The starting design was an antibody Fv directed at a fungal cyclin-dependent kinase regulatory subunit, sitting across several of its strands and the adjoining loops. All structures and binding outcomes described here were computed, and none was measured.

Target: MFSNHPFQGRKLSDQERARVLEFQESIHYSPRYSDDTHEYRHVMLPKAMLKVIPSDYFNSETGTLRILTEDEWRGLGVTQSLGWEHYECHAPEPHILLFKRPLNFEAELRAAQQQQYGR

Starting design: VH: EVQLVESGGGLVKPGGSLRLSCAASGFTFSEYAMHWVRQTPEKRLEWVATIYPYSGTKYFPDSVKGRFTISRDNAKNSLYLQMNSLRAEDTAVYYCARSPSIPPPGGYYRMDVWGQGTTVTVSS VL: DIVMTQTPLSLSVTPGQPASISCKSSQRLYRSGGKTHLNWYLQKPGQSPQLLIYYVSNRASGVPDRFSGSGSGTDFTLKISRVEAEDVGVYYCMQASPSLITFGGGTKVEIK

The two are predicted to dock like this:
């Protein structure tokens, strides 16, 4: 997935990134779960981490994190495989990021990678 | 077996106070959102309070906001409702209920287990 | 605030016949993850409410398939394809959002 594309969204400064990454080892990753069309995962940030995330990562109306781009949530130190989309803010539990991806994503990614490399 | 058991109901005069308790067993209490829902003598169900498990955030309808408070003690698997400045219209059977706090796949806000209720009567 | 209006207020049904209960909201309901947070509960005589349906149409565990939910926007329906004696009680719809939960006024179902 390393292509030459610009950072999508608001990039953390070096100092901002250093502060949020202090929490990286404390991030909790749920097991995956699914319905008929998607698989899901949630990621729980330590509550103290919210205090060091820049204010423009938040929705000013709700006071919760806004929907983040992949570049943005990876920049916070969230480490997970490809294809995950941050799809919802759970307002009462603002430190929980909700992720989804298509149910067949891994199979489709593997097929696309074989086609790319098979040239 | 998943259980919720309410206690603390009784007769109280208008303007008085009462504290309800809900004892939980058979599940990991600290992972669930908890609610108080009351049933009036007319059999209407009215949501009264919610407390979320991880943030501790609390919500109330306008009818009780400022008079009622909700709290939980995860070490004791217990939920509480402190009711102050009670009015005749607060007369009801009070239920505690649990719900998942994470949406998919089972959906949050589904109150899948309820207690048997405790009766509060506010009368002069 | 959201008002949830149920019709009819009561039903008297011959055993084995269908029943239908309407729930209408005063405004569009909260949605998340592509799902609408509209639930149905049954309170049997002398019992606490029990969950029947969540996300408009999903049956809770142990609920027979004669119960079905449908609807969208502001109009929702609970159907019982063949009413049985154990289905007697009061049915409530409920909308939920993170900060507001509202019940319908209830529909009493009786066997005649």
């Amino acid at each position: 997935m390393f292509s030459n594309h610009p950072f999508q969204g608001r990039k953390l400064s070096d100092q901002e990134r250093a502060r949020v990454l202090e929490f990286q080892e404390s991030i909790h990753y749920s097991p995956r779960y699914s319905d008929d069309t998607h698989e899901y995962r949630h990621v729980m940030l330590p509550k103290a981490m919210l205090k060091v995330i820049p204010s423009d990562y938040f929705n000013s109306e709700t006071g919760t994190l806004r929907i983040l781009t992949e570049d943005e949530w990876r920049g916070l130190g969230v480490t997970q495989s490809l294809g995950w989309e941050h799809y919802e803010c759970h307002a009462p539990e603002p430190h929980i990021l909700l992720f989804k991806r298509p149910l067949n994503f891994e199979a489709e990614l593997r097929a696309a990678q074989q086609q790319q490399y098979g040239r | 077996e998943v259980q919720l058991v309410e206690s603390g109901g009784g007769l109280v005069k208008p303007g008085g106070s009462l504290r309800l308790s809900c004892a939980a067993s058979g599940f990991t209490f600290s992972e669930y959102a908890m609610h108080w829902v009351r049933q009036t003598p007319e059999k209407r169900l009215e949501w009264v309070a919610t407390i979320y498990p991880y943030s501790g955030t609390k919500y109330f309808p306008d009818s009780v906001k400022g008079r009622f408070t909700i709290s939980r003690d995860n070490a004791k698997n217990s939920l509480y409702l402190q009711m102050n400045s009670l009015r005749a219209e607060d007369t009801a059977v009070y239920y505690c209920a649990r719900s998942p706090s994470i949406p998919p796949p089972g959906g949050y806000y589904r109150m899948d287990v309820w207690g048997q209720g405790t009766t509060v009567t506010v009368s002069s | 605030d959201i008002v949830m209006t149920q019709t009819p207020l009561s039903l008297s049904v011959t055993p084995g016949q269908p029943a239908s209960i309407s729930c209408k909201s005063s405004q569009r309901l909260y949605r998340s993850g592509g799902k609408t947070h509209l639930n149905w509960y049954l309170q049997k005589p002398g019992q606490s409410p029990q969950l029947l349906i969540y996300y408009v149409s999903n049956r809770a565990s142990g609920v027979p398939d004669r119960f079905s939910g449908s609807g969208s926007g502001t109009d929702f329906t609970l159907k019982i394809s063949r009413v049985e004696a154990e289905d007697v009680g009061v049915y409530y719809c409920m909308q939920a959002s993170p900060s507001l939960i509202t019940f319908g006024g209830g529909t009493k179902v009786e066997i005649k």

Numbering is sequential along each chain; binder residues are marked VH or VL, and unmarked residues are the target's. VH Y52, Y54 and S55 gathered around the target's P92 and E93, while CDR-H3 reached Y33, H42, H90 and I96. The VL loops met E88 and P92. This design served as the first incumbent.

## Trial 1

VH Y52E, VH S55G and VH I102V replaced a tyrosine lying against P92 and E93, a serine hydrogen-bonded to both, and an isoleucine touching H42 and I96. The variant was predicted to be a far worse binder than the incumbent. It could not be placed reliably, perhaps because every side chain shrank and the new glutamate repelled E93.

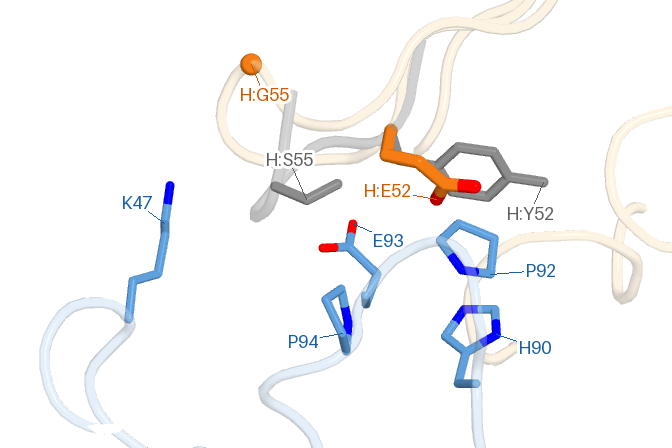
VH S55G and VH Y52E overlaid on the earlier pose near P92 and E93, with old side chains gray, new ones orange and target residues blue. Each close-up shows one of several predicted models, with close polar atoms joined by dashes; some don't hold up in repeat predictions, and the text doesn't count them.

## Trial 2

VH P105Q, VH Y108V and VL S32D altered residues that touched Y33, rested on H90 and hydrogen-bonded to E88, respectively. Together they produced much looser modelled binding. No dependable pose emerged; lost ring packing and an acid beside E88 were both plausible causes.

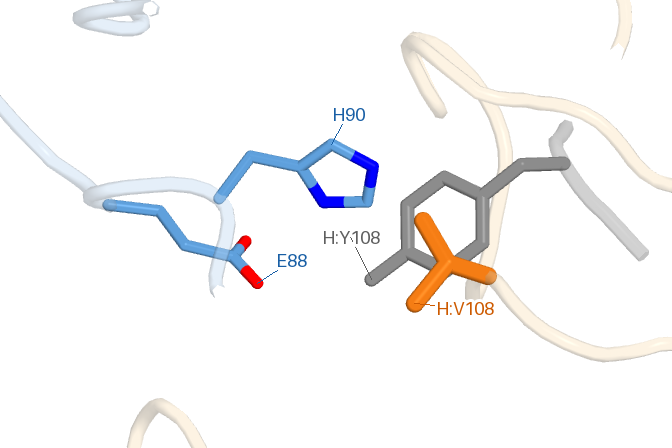
VH Y108V beside E88 and H90.

## Trial 3

VH T57S changed a residue grazing P92, and VH I102L one seated against H42 and I96. Their computed effect was roughly neutral, so the incumbent stayed. Serine hydrogen-bonded to the P92 backbone, while leucine kept both of isoleucine's partners, as might be expected from their matching size and hydrophobicity.

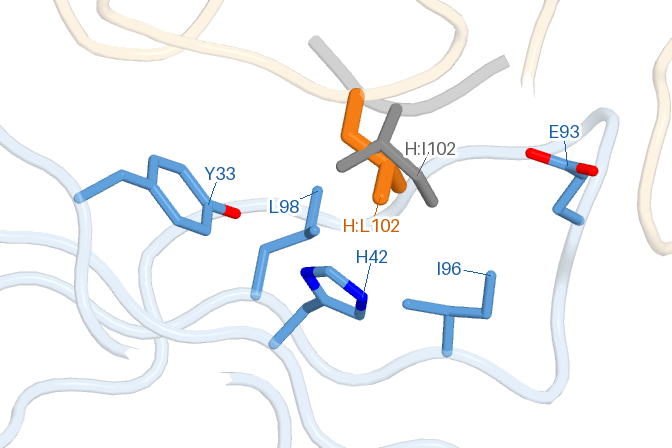
VH I102L among H42, I96 and L98.

## Trial 4

VH Y54R, VH S55M and VH P104I came next. The tyrosine had lain against M44, E93 and I96, the serine had hydrogen-bonded to P92 and E93, and the proline had brushed Y33. The variant was expected to bind more strongly and became the incumbent.

Arginine kept the backbone hydrogen bonds to K47 and E93, packed against M44 and H95, and formed a salt bridge with E93. Methionine lay along K47, P94 and H95, whereas isoleucine still only brushed Y33. Elsewhere, VH T57 settled on P92, VL Y30 hydrogen-bonded to E88 and VL K35 paired with D35. Charge pairing and broader packing probably helped, though no swap was isolated.

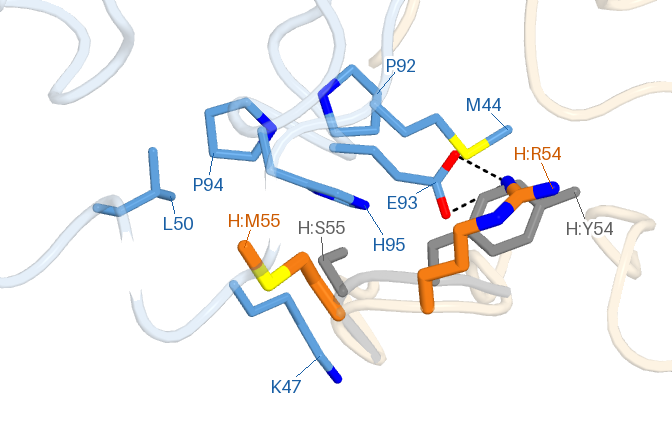
VH Y54R and VH S55M near M44, K47, E93, P94 and H95.

## Trial 5

VH R54Y and VH M55Y replaced the new partners of E93 and P94, while VH P103F changed a proline contacting Y33 and L98. With these swaps the modelled complex weakened sharply. Its geometry was uncertain, but tyrosine cannot form the salt bridge, and the added rings may have crowded the site.

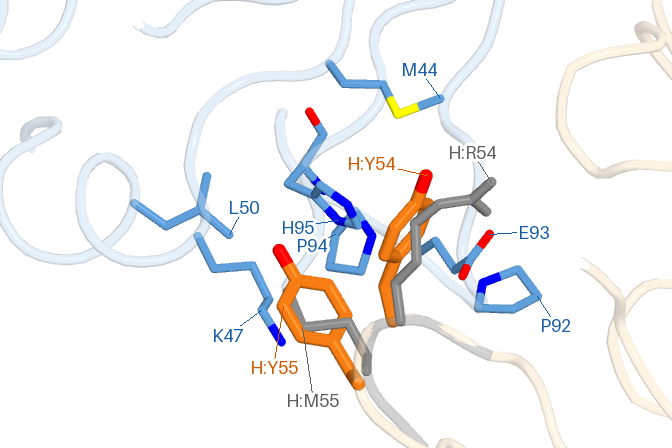
VH M55Y and VH R54Y overlaid on the earlier pose near K47, E93 and P94.

## Trial 6

VH P53V and VH R54W changed neighbours that met E93, the first by packing and the second also by charge. The result was a far poorer predicted binder. No trustworthy pose was obtained; losing the charge, or proline's restraint on the loop, could have been responsible.

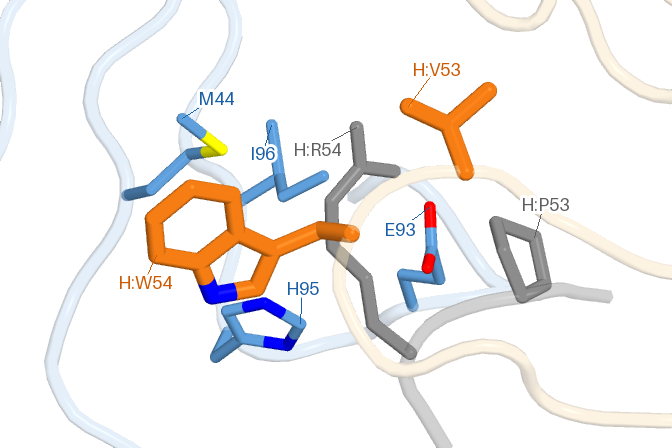
VH R54W and VH P53V near M44, E93, H95 and I96.

## Trial 7

VL R31K exchanged an arginine that scarcely reached E88. It produced tighter predicted binding and was carried forward. Lysine kept the positive charge and was equally peripheral, so the contacts did not explain the gain.

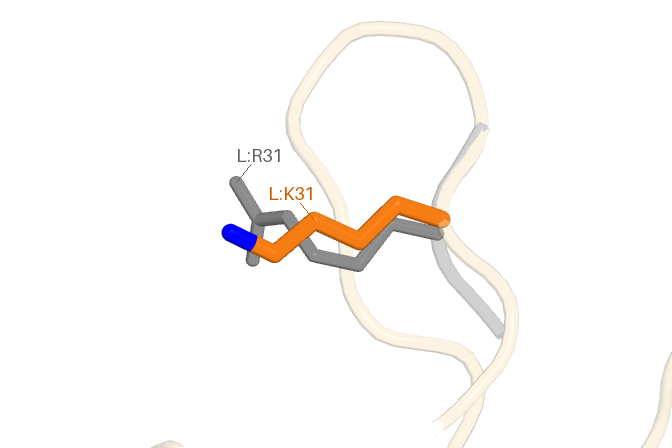
VL R31K, with no target residue close enough to draw.

## Trial 8

VH I104Y replaced an isoleucine now resting on Y33, and VL K35N a lysine salt-bridged to D35. The computed effect was a reduction in binding. Tyrosine still met Y33, but asparagine made no lasting contact; VH R54 also left M44, and VH S101 lost a hydrogen bond to E93. The missing salt bridge was a likely contributor.

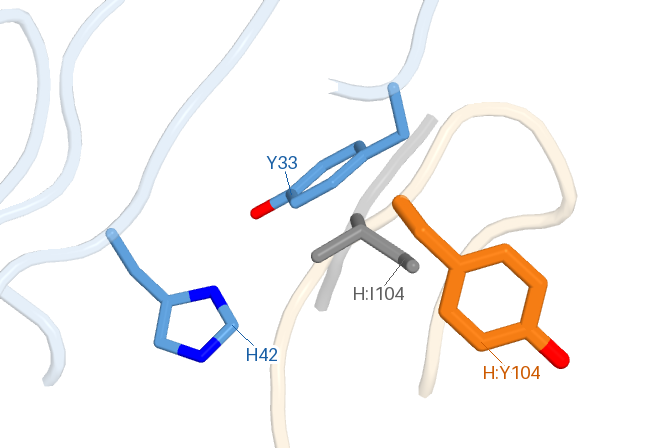
VH I104Y beside Y33 and H42.

## Trial 9

VH Y109N altered a residue with no persistent target contact. Binding was expected to be about on par with the incumbent, which was retained. Asparagine also stayed clear of the target, consistent with so little change.

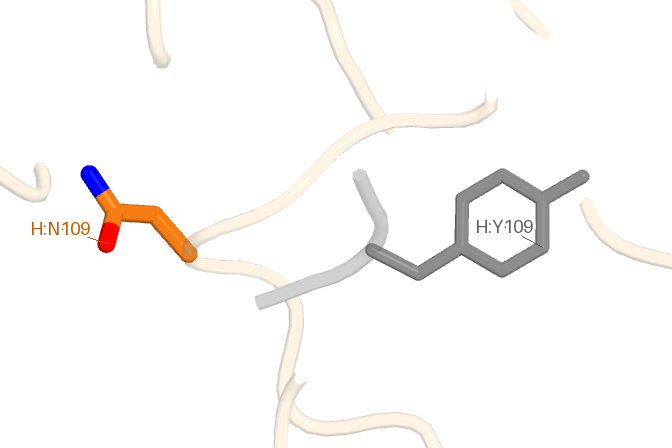
VH Y109N, with the old binder overlaid on the new pose and no target residue near enough to draw.

## Trial 10

VH I102Y, VH G106S and VL P98I changed the isoleucine on H42 and I96, a glycine skimming S34, and a proline against P92. The predicted complex weakened greatly. It had no reliable pose, although tyrosine may have been too large, or the other swaps may have reshaped their loops.

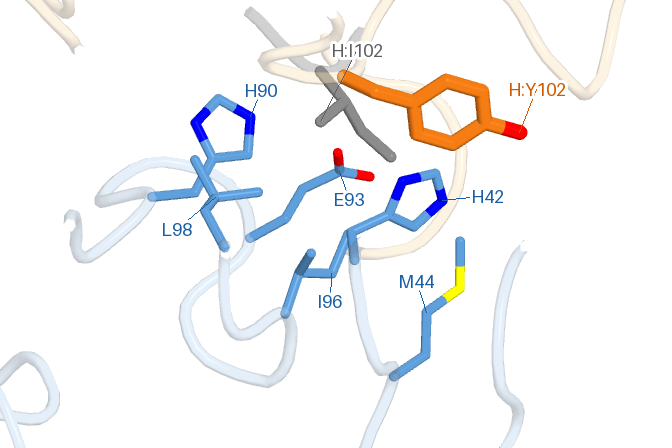
VH I102Y overlaid on the earlier pose among H42, M44, I96 and L98.

## Trial 11

VH R54N and VH G106P replaced the arginine paired with E93 and the glycine near S34. This was a much worse binder in the prediction. Asparagine hydrogen-bonded to E93 but gave up the salt bridge and the packing with M44 and H95. Proline found no stable partner, and VH S101 lost its bond to E93. Lost charge and reach may have mattered, as may a stiffened CDR-H3.

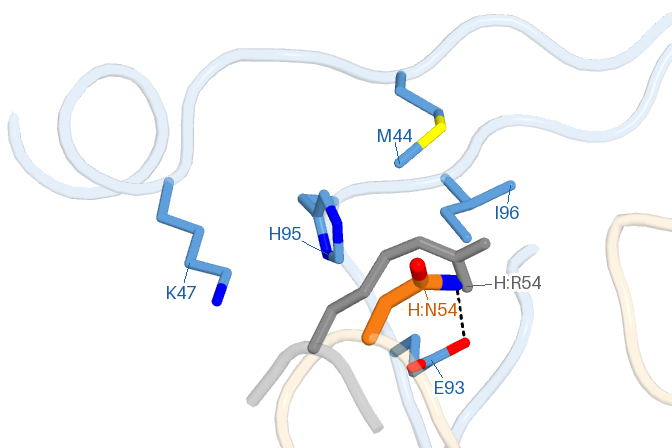
VH R54N near M44, K47, E93 and H95.

## Trial 12

VH I102V alone shortened the side chain lying against H42 and I96. It gave looser modelled binding than the incumbent. Valine kept both partners but presumably filled the space less completely, which would fit the earlier tolerance of leucine.

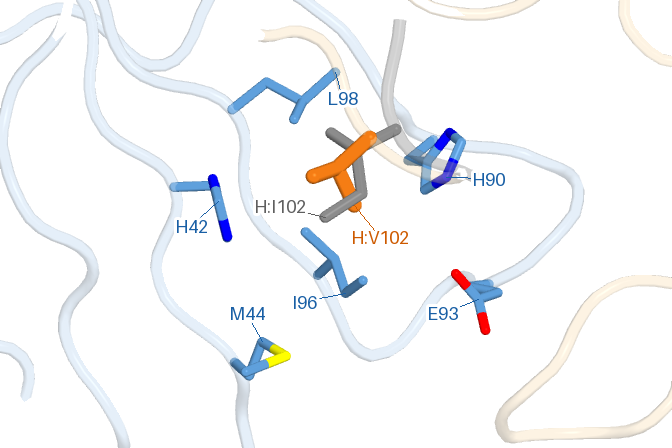
VH I102V among H42, I96 and L98.

## Trial 13

VH Y109N returned alongside VL H37N; neither original residue touched the target consistently. The predicted effect was an improvement, and both swaps entered the incumbent. Neither asparagine engaged the target steadily, yet VH R54 gained I96, VH I104 gained Y40, and VH Y108 hydrogen-bonded to H90. Bonds from VH S101 to E93 and VL Y30 to E88 disappeared, as did VL K35's packing against D35. Since VH Y109N alone had been neutral, VL H37N probably adjusted the loops, by itself or jointly with it.

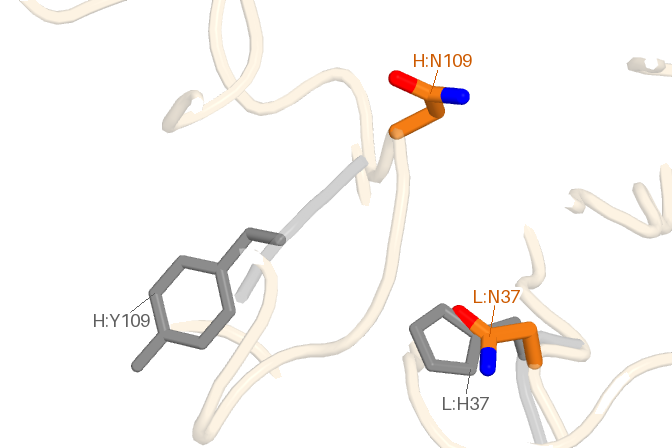
VH Y109N and VL H37N, with the old binder overlaid on the new pose and no target residue within drawing range.

## Trial 14

VH P53H replaced the proline adjoining E93. The variant was expected to bind far more weakly. As in the trial with valine here, no convincing pose was found, suggesting that proline's compact ring supported the shape of CDR-H2.

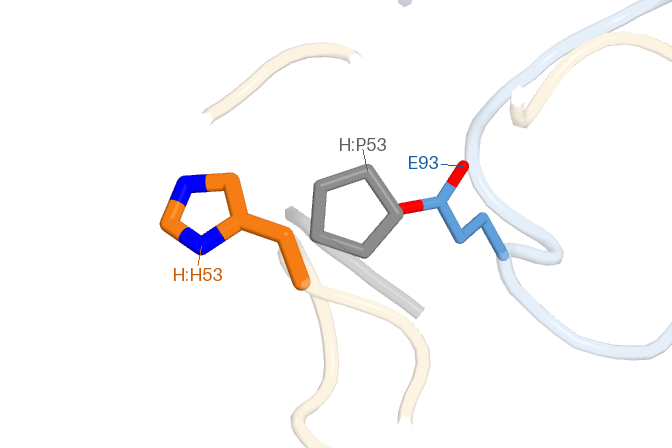
VH P53H beside E93.

## Trial 15

VL G33Y replaced a glycine whose backbone hydrogen-bonded to E88. Owing to this swap, the modelled complex weakened. Tyrosine instead lay against Y40 and Y87 and hydrogen-bonded to the latter, but the contacts gained in trial 13 vanished. Accommodating the ring may have shifted the binder.

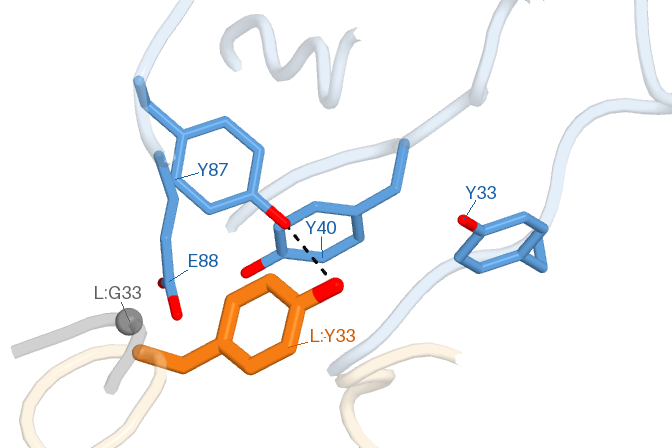
VL G33Y near Y40, Y87 and E88.

## The resulting design

The best design came from trial 13 and was predicted to bind far better than the start. It carried VH Y54R, S55M, P104I and Y109N, together with VL R31K and H37N.

Final design: VH: EVQLVESGGGLVKPGGSLRLSCAASGFTFSEYAMHWVRQTPEKRLEWVATIYPRMGTKYFPDSVKGRFTISRDNAKNSLYLQMNSLRAEDTAVYYCARSPSIPIPGGYNRMDVWGQGTTVTVSS VL: DIVMTQTPLSLSVTPGQPASISCKSSQRLYKSGGKTNLNWYLQKPGQSPQLLIYYVSNRASGVPDRFSGSGSGTDFTLKISRVEAEDVGVYYCMQASPSLITFGGGTKVEIK

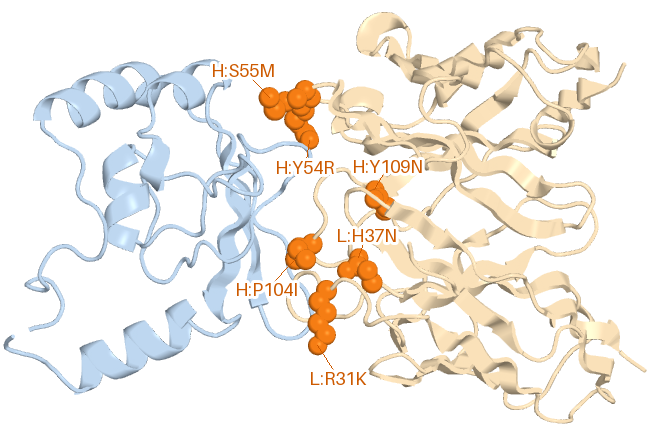
The final complex, with the target pale blue, the binder pale orange and side chains that differ from the start as orange spheres.

The predictions favored a binder that surrounded the target's loop from H90 to H95. That meant a long cation at VH 54 for E93, a flexible hydrophobic chain at VH 55 along P94 and H95, and rings at VH 52, VH 59, VH 108 and VL 98 around P92. On the strands, they favored an isoleucine-sized aliphatic residue at VH 102 for H42 and I96, with VH P103 and VH I104 extending the packing to L98 and Y40. At the rim, VL K35 complemented D35, and VL G33 offered its backbone to E88.

They disfavored replacing VH P53, shortening VH I102 or putting a large ring at VL 33. Removing the salt bridges or placing acids near E88 and E93 also appeared unfavorable, although those changes were only tested alongside others.